Side-chain swaps in a minibinder against an SCP2 domain-containing protein

The starting design was an 89-residue minibinder set against an SCP2 domain-containing protein from the Terrabacteria group. All structures and outcomes described here were predicted by computation, and none was measured.

Target sequence: MLGGLIEANVRARPEKERDFEVLVARVGIFVTDIHEGVTLDFKGGRLVVHNGLRQRRTLTIRADAETVMSLSNLKIGLLGLPVYYDSVGRGVAGKLLRGKLKIDGLLPNVITLNMVTRIFSVQ

Starting binder sequence: DELLELYKKYQKQFEKMGIEVVFDEEEEEEEEELDDEAFDRFMERARDFMRRNPLEGRSALAVLAIVLAIALRYQRRLARRAARLAAAQ

Modelled complex:
């Protein structure tokens, strides 16, 4: 049976897999529209998703639902960095500059944020 | 309900990708204002995402895990609100 062929398309970009294997951090995502959050607990090769915002977070992303979903659509450029000059990237950057996307812990955790972005990008 | 069934449908894929979703909530956080319209918009955006992206990759499954964690918690809060209203009459 060939049903497994659909499930065999798991070969992600190598940089995403490396990021996932090494990242150890707790990242909160708070969806401001519905006042709900999740905590993503990256454990170096595993991800545990907790409902709600749990304590001891490294980084917290606060945005409306549209913005949160848009983050997964950022393209990854040649150096493994997100592309911010296409239509999706400009939208995300604009929301960050206008304060509609807030990232607590951004400056001390720029590397972690970039790794999370690469892990979640579907582009 | 349908969200729990969706989780069970994809549970093996979550485990294969190293993703675990924890639904146990020791701490019940009560929001006085549950916005059904905002939740409906959130679910529609999530449904659109899942329509555009095959749920075969780690990134898409991780997004699904986030959506499920949020949606199931929201539904628990709705059920608790309904139970309190019924008790209070």
């Amino acid at each position: 049976m060939l049903g497994g062929l659909i499930e065999a398309n798991v070969r992600a970009r190598p940089e995403k897999e490396r990021d996932f294997e090494v990242l150890v951090a707790r990242v909160g995502i708070f969806v401001t529209d519905i006042h709900e959050g999740v905590t993503l607990d990256f454990k170096g090769g595993r991800l545990v998703v907790h409902n709600g915002l749990r304590q001891r977070r490294t980084l917290t992303i606060r945005a409306d639902a549209e913005t949160v979903m848009s983050l997964s659509n950022l393209k990854i450029g040649l150096l493994g960095l997100p592309v911010y000059y296409d239509s999706v990237g400009r939208g995300v950057a604009g929301k960050l500059l206008r304060g509609k996307l807030k990232i607590d812990g951004l400056l001390p955790n720029v590397i972690t944020l970039n790794m999370v972005t690469r892990i979640f990008s579907v582009q | 309900d349908e969200l729990l069934e969706l989780y069970k449908k994809y549970q093996k894929q979550f485990e294969k990708m190293g993703i675990e979703v924890v639904f146990d909530e020791e701490e019940e956080e009560e929001e006085e204002e549950l916005d059904d319209e905002a939740f409906d918009r959130f679910m529609e955006r999530a449904r659109d995402f899942m329509r555009r992206n095959p749920l075969e990759g780690r990134s898409a499954l991780a997004v699904l895990a986030i959506v499920l964690a949020i949606a199931l918690r929201y539904q628990r809060r709705l059920a608790r609100r309904a139970a309190r209203l019924a008790a209070a009459q």

The binder's first strand paired with the target strand carrying L47 and V49 through backbone hydrogen bonds. Its second helix lay against target D33, I34, A65 and E66. Its third helix ran from target F20 and F120, across V38 and L40, to E36. Each mutant was compared with the parent sequence, meaning the best design up to that point.

1. Predicted binding affinity following R73Y turned out far lower. In the binder's third helix, R73 had formed a salt bridge with target E36 and rested against N51 and G52. The mutant could not be placed reliably on the target. A rigid aromatic ring may fit poorly in a polar site that had held a flexible chain.

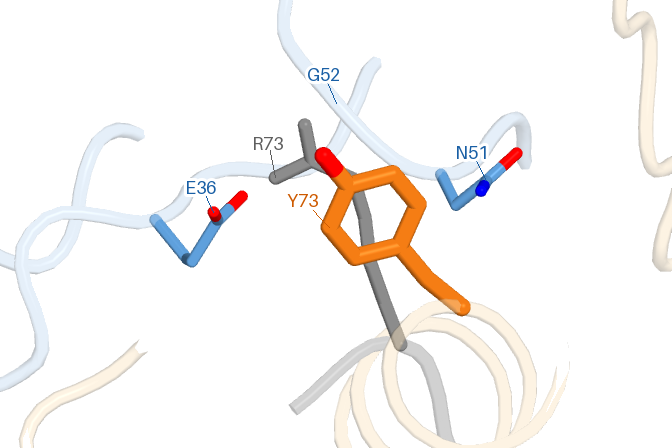
Binder swap R73Y near target E36, N51 and G52, with the old side chain in gray, the new one in orange and target residues in blue. Dashes in these pictures mark polar contacts in a single prediction; the discussion ignores those that don't recur across predictions.

2. The E20R mutant, built from the parent sequence, was predicted to be the weaker binder. Binder E20, on the pairing strand, had formed a salt bridge with target R46 and touched V48. Arginine kept the backbone hydrogen bonds to target L47 and V49 but lost the V48 contact and put a positive charge beside R46. Repulsion probably accounted for the decline.

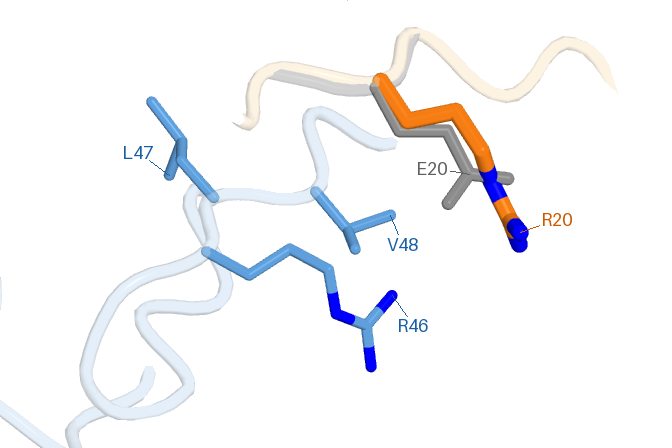
Binder swap E20R with target R46, L47 and V48.

3. Due to V67A, the modelled interaction was severely undermined, and no dependable bound structure emerged. Binder V67, in the third helix, had only grazed target M69, so its contacts did not explain a loss this large.

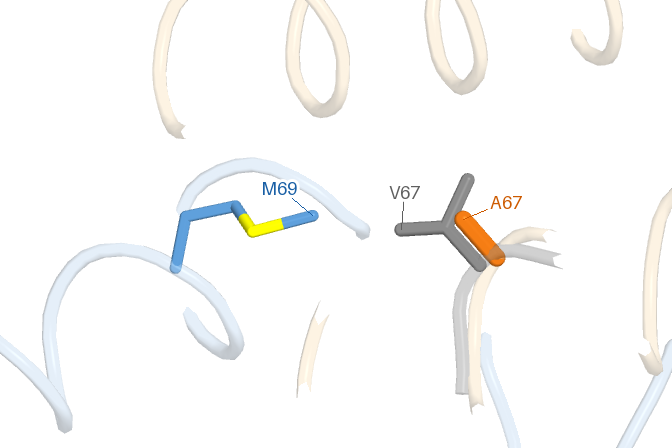
Binder swap V67A beside target M69.

4. Computed affinity following G18Y and E20W was much lower, and the binding mode became uncertain. Binder G18, just before the strand, had made a backbone hydrogen bond with target L47, while E20 had bonded to L47 and V49 and paired with R46. Two large rings could have disturbed the strand pairing, although their separate effects were unknown.

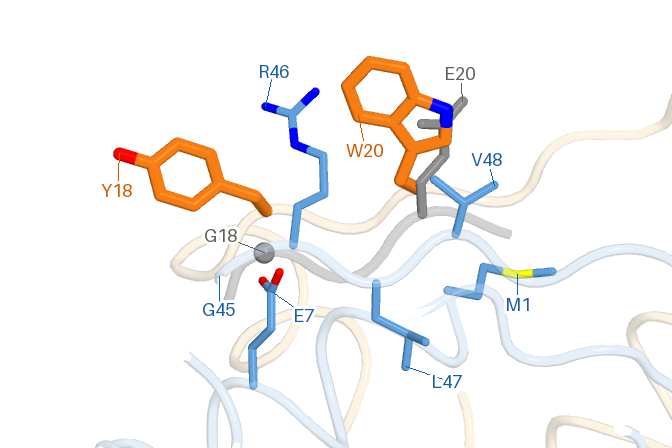
Binder swaps G18Y and E20W with target M1, E7, G45, R46, L47 and V48.

5. The mutant carrying A38M and R58A was a far weaker binder in the prediction, with no credible placement. Binder A38, in the second helix, had touched target D33. Binder R58, in the third, had formed a salt bridge with target E17 and leaned on F20. Alanine may have left F20 uncovered, but methionine could also have contributed.

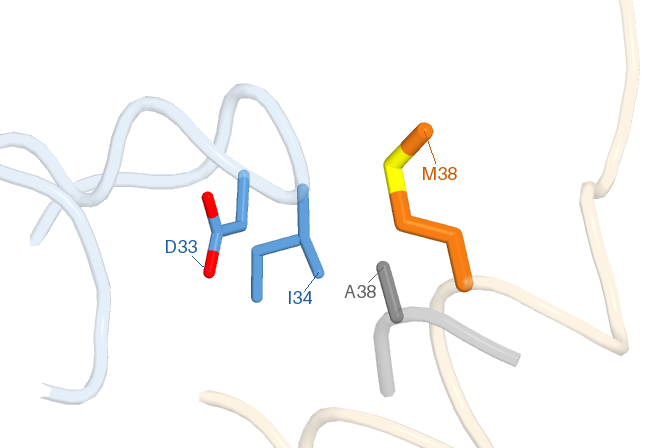
Binder swap A38M near target D33 and I34.

6. With F39I, the predicted interaction was weakened and its geometry left in doubt. Binder F39, in the second helix, had lain against target I34. The shorter, branched isoleucine may have filled that space less well or suited the helix less.

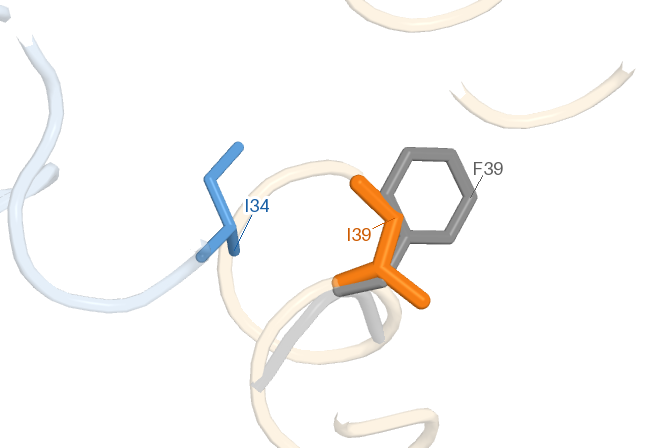
Binder swap F39I beside target I34.

7. Expected affinity following E56L and I70H fell sharply, and the complex could not be modelled with confidence. Binder E56, in a loop, had merely brushed target N9, whereas I70, in the third helix, had packed against target E36 and V38. A polar histidine against V38 was a plausible cause, though neither swap was tested alone.

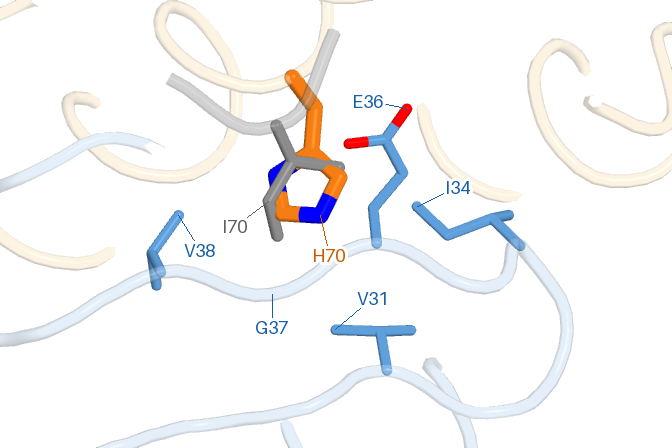
Binder swap I70H among target V31, I34, E36, G37 and V38.

8. The I19V and F23W mutant was predicted to bind much more weakly than its parent and had no well-defined position. Binder I19, on the strand, had packed against target L47, and F23, in the following loop, had scarcely reached target N51. Either the smaller valine or the bulkier tryptophan might have unsettled this edge of the interface.

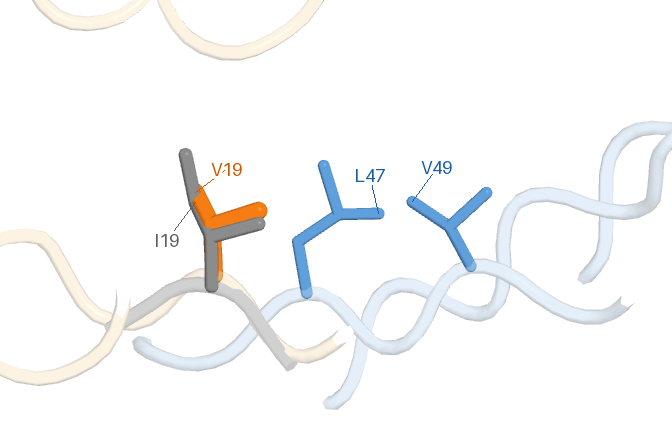
Binder swap I19V with target L47 and V49.

9. Due to A38F and R77E, the computed interaction was badly undermined, leaving no trustworthy arrangement. Binder A38 had sat against target D33, and R77, in the third helix, had formed a salt bridge with target E36. Glutamate would be expected to repel E36, but crowding by the new phenylalanine could not be excluded.

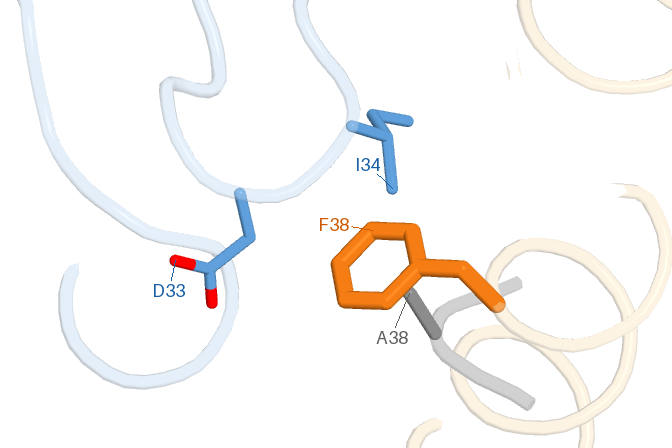
Binder swap A38F near target D33 and I34.

10. Predicted affinity following A38L was essentially unchanged. Where alanine had packed against target D33, leucine only skimmed D33, I34 and H35. Binder I70 and Y74 gained contact with target I34, while binder F39, E20 and A69 lost contact with target I34, V48 and N51, respectively. The position apparently had room for leucine but offered it little to bury, and the swap was not kept.

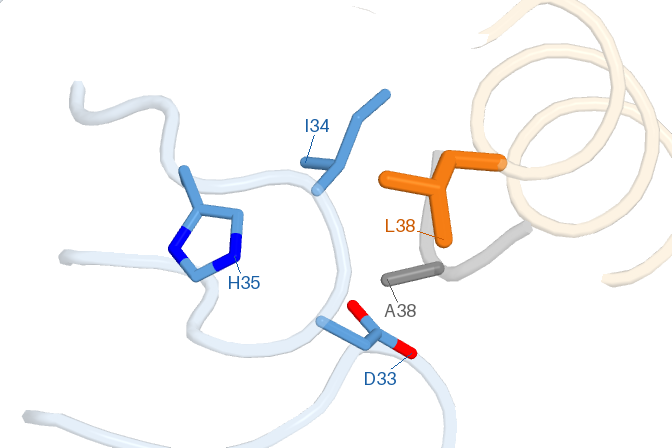
Binder swap A38L with target D33, I34 and H35.

11. The R58L mutant was predicted to be by far the stronger binder and became the parent sequence. Arginine had paired with target E17 and touched F20. Leucine gave up the salt bridge, packed against both residues and also reached target I119. Binder S59 gained a hydrogen bond to target K16, while binder A69 lost contact with target N51. Covering the nonpolar F20 and I119 patch seemed to be worth more than an ion pair, which must compete with water.

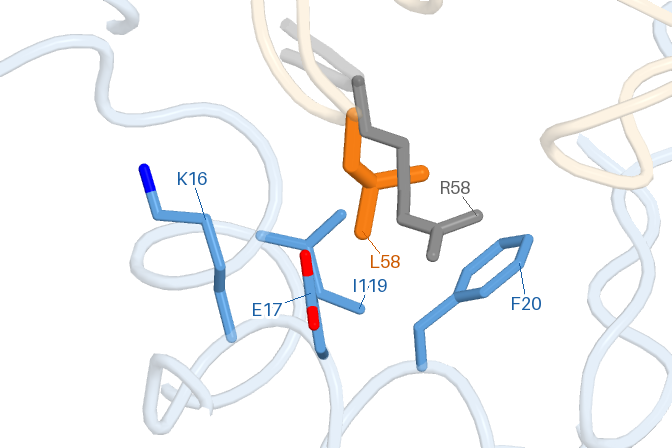
Binder swap R58L with target K16, E17, F20 and I119.

12. With E26L and I66L added to the new parent, the modelled interaction was greatly weakened. Binder E26, in a loop, had made no stable contact, and leucine there reached target N51. Binder I66, in the third helix, had packed against target V38, L40 and F120, but leucine kept only V38. Binder F42 also lost target I34, and L58 lost I119. This loosening suggested that isoleucine's shape mattered, although E26L could have shared responsibility.

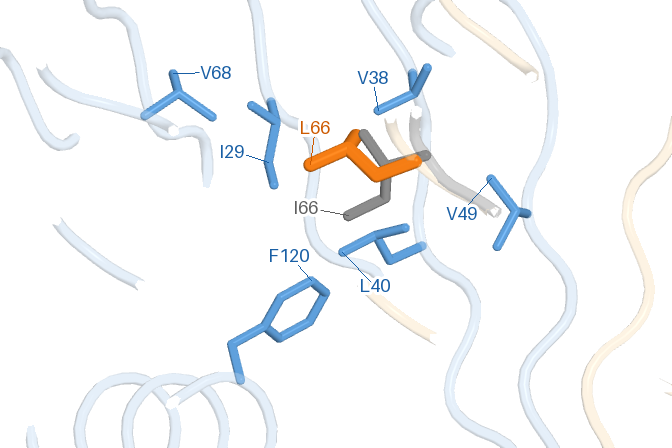
Binder swap I66L among target I29, V38, L40, V49, V68 and F120.

13. Computed affinity following F23L and R45L turned out higher, and both swaps joined R58L in the parent sequence. Binder residue 23 touched target N51 only lightly, before and after. In the second helix, binder R45 had formed a salt bridge with target E66, whereas leucine packed against target A65 and E66. Binder I66 lost contact with target V38. Nonpolar packing may again have outweighed an ion pair, but the gain could be assigned only to the swaps together.

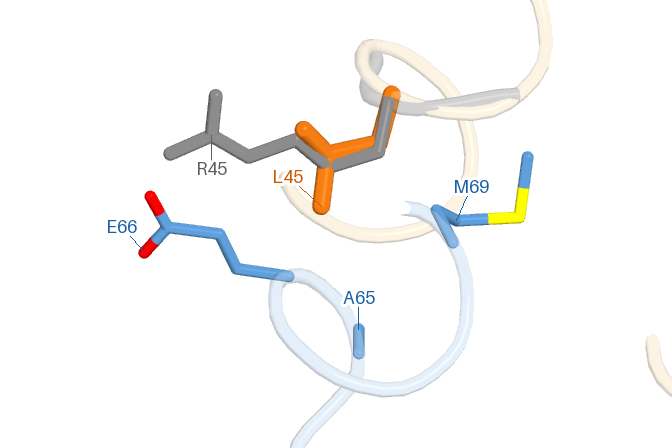
Binder swap R45L with target A65, E66 and M69.

14. The mutant combining V63M and Y74F was expected to be a much weaker binder, and its position on the target was unresolved. Both sites lay in the binder's third helix, where V63 had made faint contact with target M69, S72 and F120, and Y74 had rested on target I34 and E36. The longer methionine may have crowded the interface, or the tyrosine hydroxyl may have been missed beside E36.

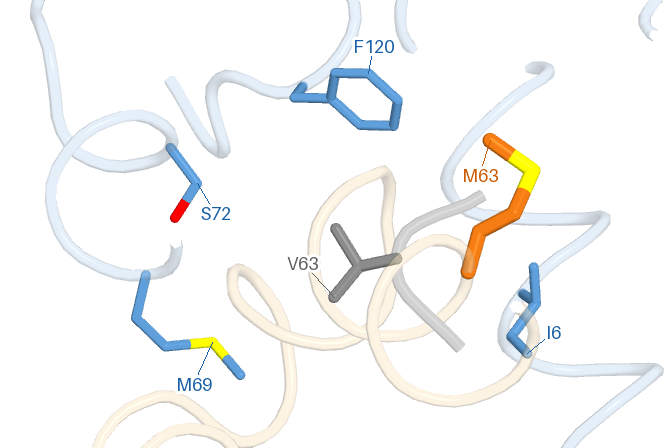
Binder swap V63M among target I6, M69, S72 and F120.

15. After D24E, the predicted interaction was largely undisturbed. Binder D24, in the loop after the strand, had made a backbone hydrogen bond to target N51 and a salt bridge with R54. Glutamate kept only the hydrogen bond, and binder I66 regained target V38. The salt bridge appeared to contribute little, and the parent was retained.

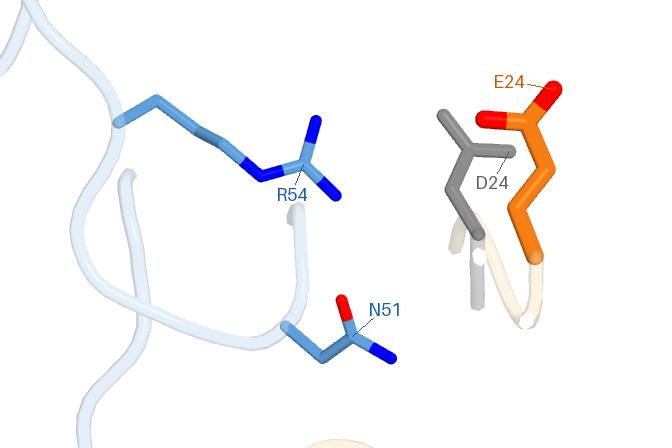
Binder swap D24E with target N51 and R54.

16. Modelled affinity following R73Q stayed about the same, so this swap was not carried forward. Glutamine lost arginine's salt bridge with target E36 but still packed against E36 and N51, and added a hydrogen bond to N51. Binder V22 replaced E20 against target V48, and binder L23 settled onto target N51. Read alongside R73Y, this suggested that the site needed a flexible polar chain more than a positive charge.

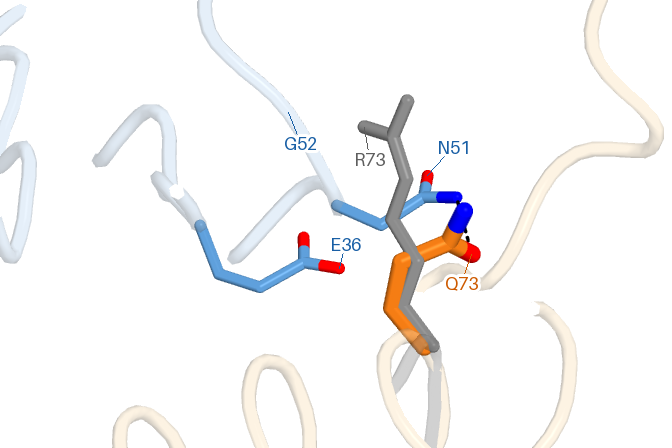
Binder swap R73Q with target E36, N51 and G52.

17. The N53D and A65L mutant was predicted to bind far more weakly, and no reliable complex was obtained. Binder N53, in a loop, had packed against target V122, and binder A65, in the third helix, had just reached target V49. A charge beside valine or too much bulk at position 65 could each have been responsible.

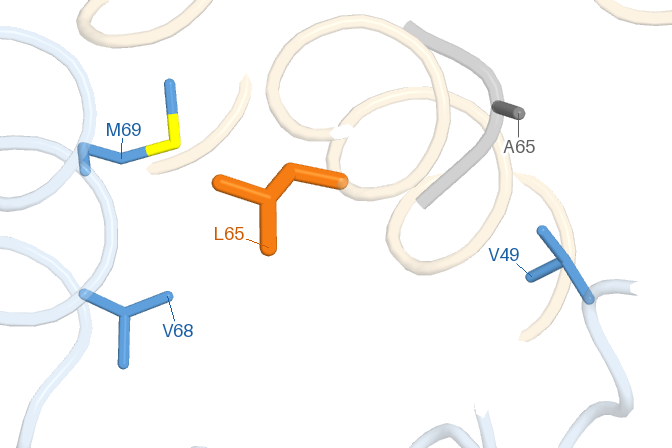
Binder swap A65L, laid onto the parent's pose, with target V49, V68 and M69.

The best design overall came from mutant 13 and carried F23L, R45L and R58L. It was predicted to bind far better than the starting design, with a confidently modelled interface.

Final binder sequence: DELLELYKKYQKQFEKMGIEVVLDEEEEEEEEELDDEAFDRFMELARDFMRRNPLEGLSALAVLAIVLAIALRYQRRLARRAARLAAAQ

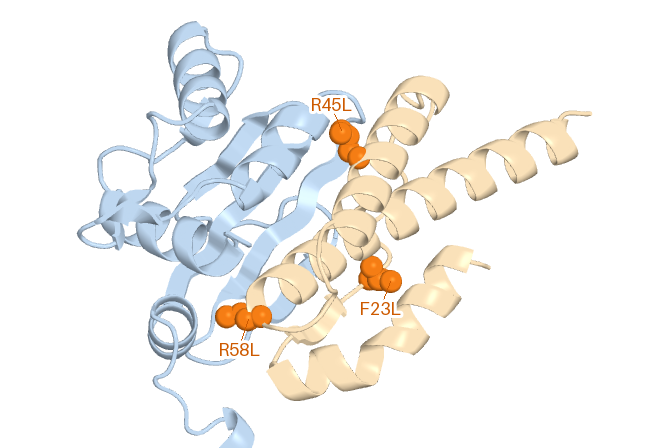
The whole final complex, with the target in pale blue, the binder in pale orange and side chains that differ from the start as orange spheres.

For this target, the predictions favored a binder strand paired with target L47, V49 and N51, supported by nonpolar packing from the helices. The clearest gain came from leucine at binder position 58, over target F20 and I119. The best design also placed binder L45 against target A65 and E66, F42 against I34 and A65, I66 against L40 and F120, and I70 against V38. Its polar anchors included binder S59, bonded to target K16 and the backbone of I119 and S121, and binder R77, paired with target E36. Binder position 73 accepted arginine or glutamine, and the salt bridges at 24, 45 and 58 appeared dispensable.

The predictions disfavored a positive charge at binder position 20 beside target R46, tyrosine at 73, and the smaller side chains tried at 39 and 67. Less certainly, because these swaps came in pairs, they argued against aromatic bulk along the binder's strand, leucine at 66, histidine at 70, an acid at 53 or 77, and larger residues at 63 and 65.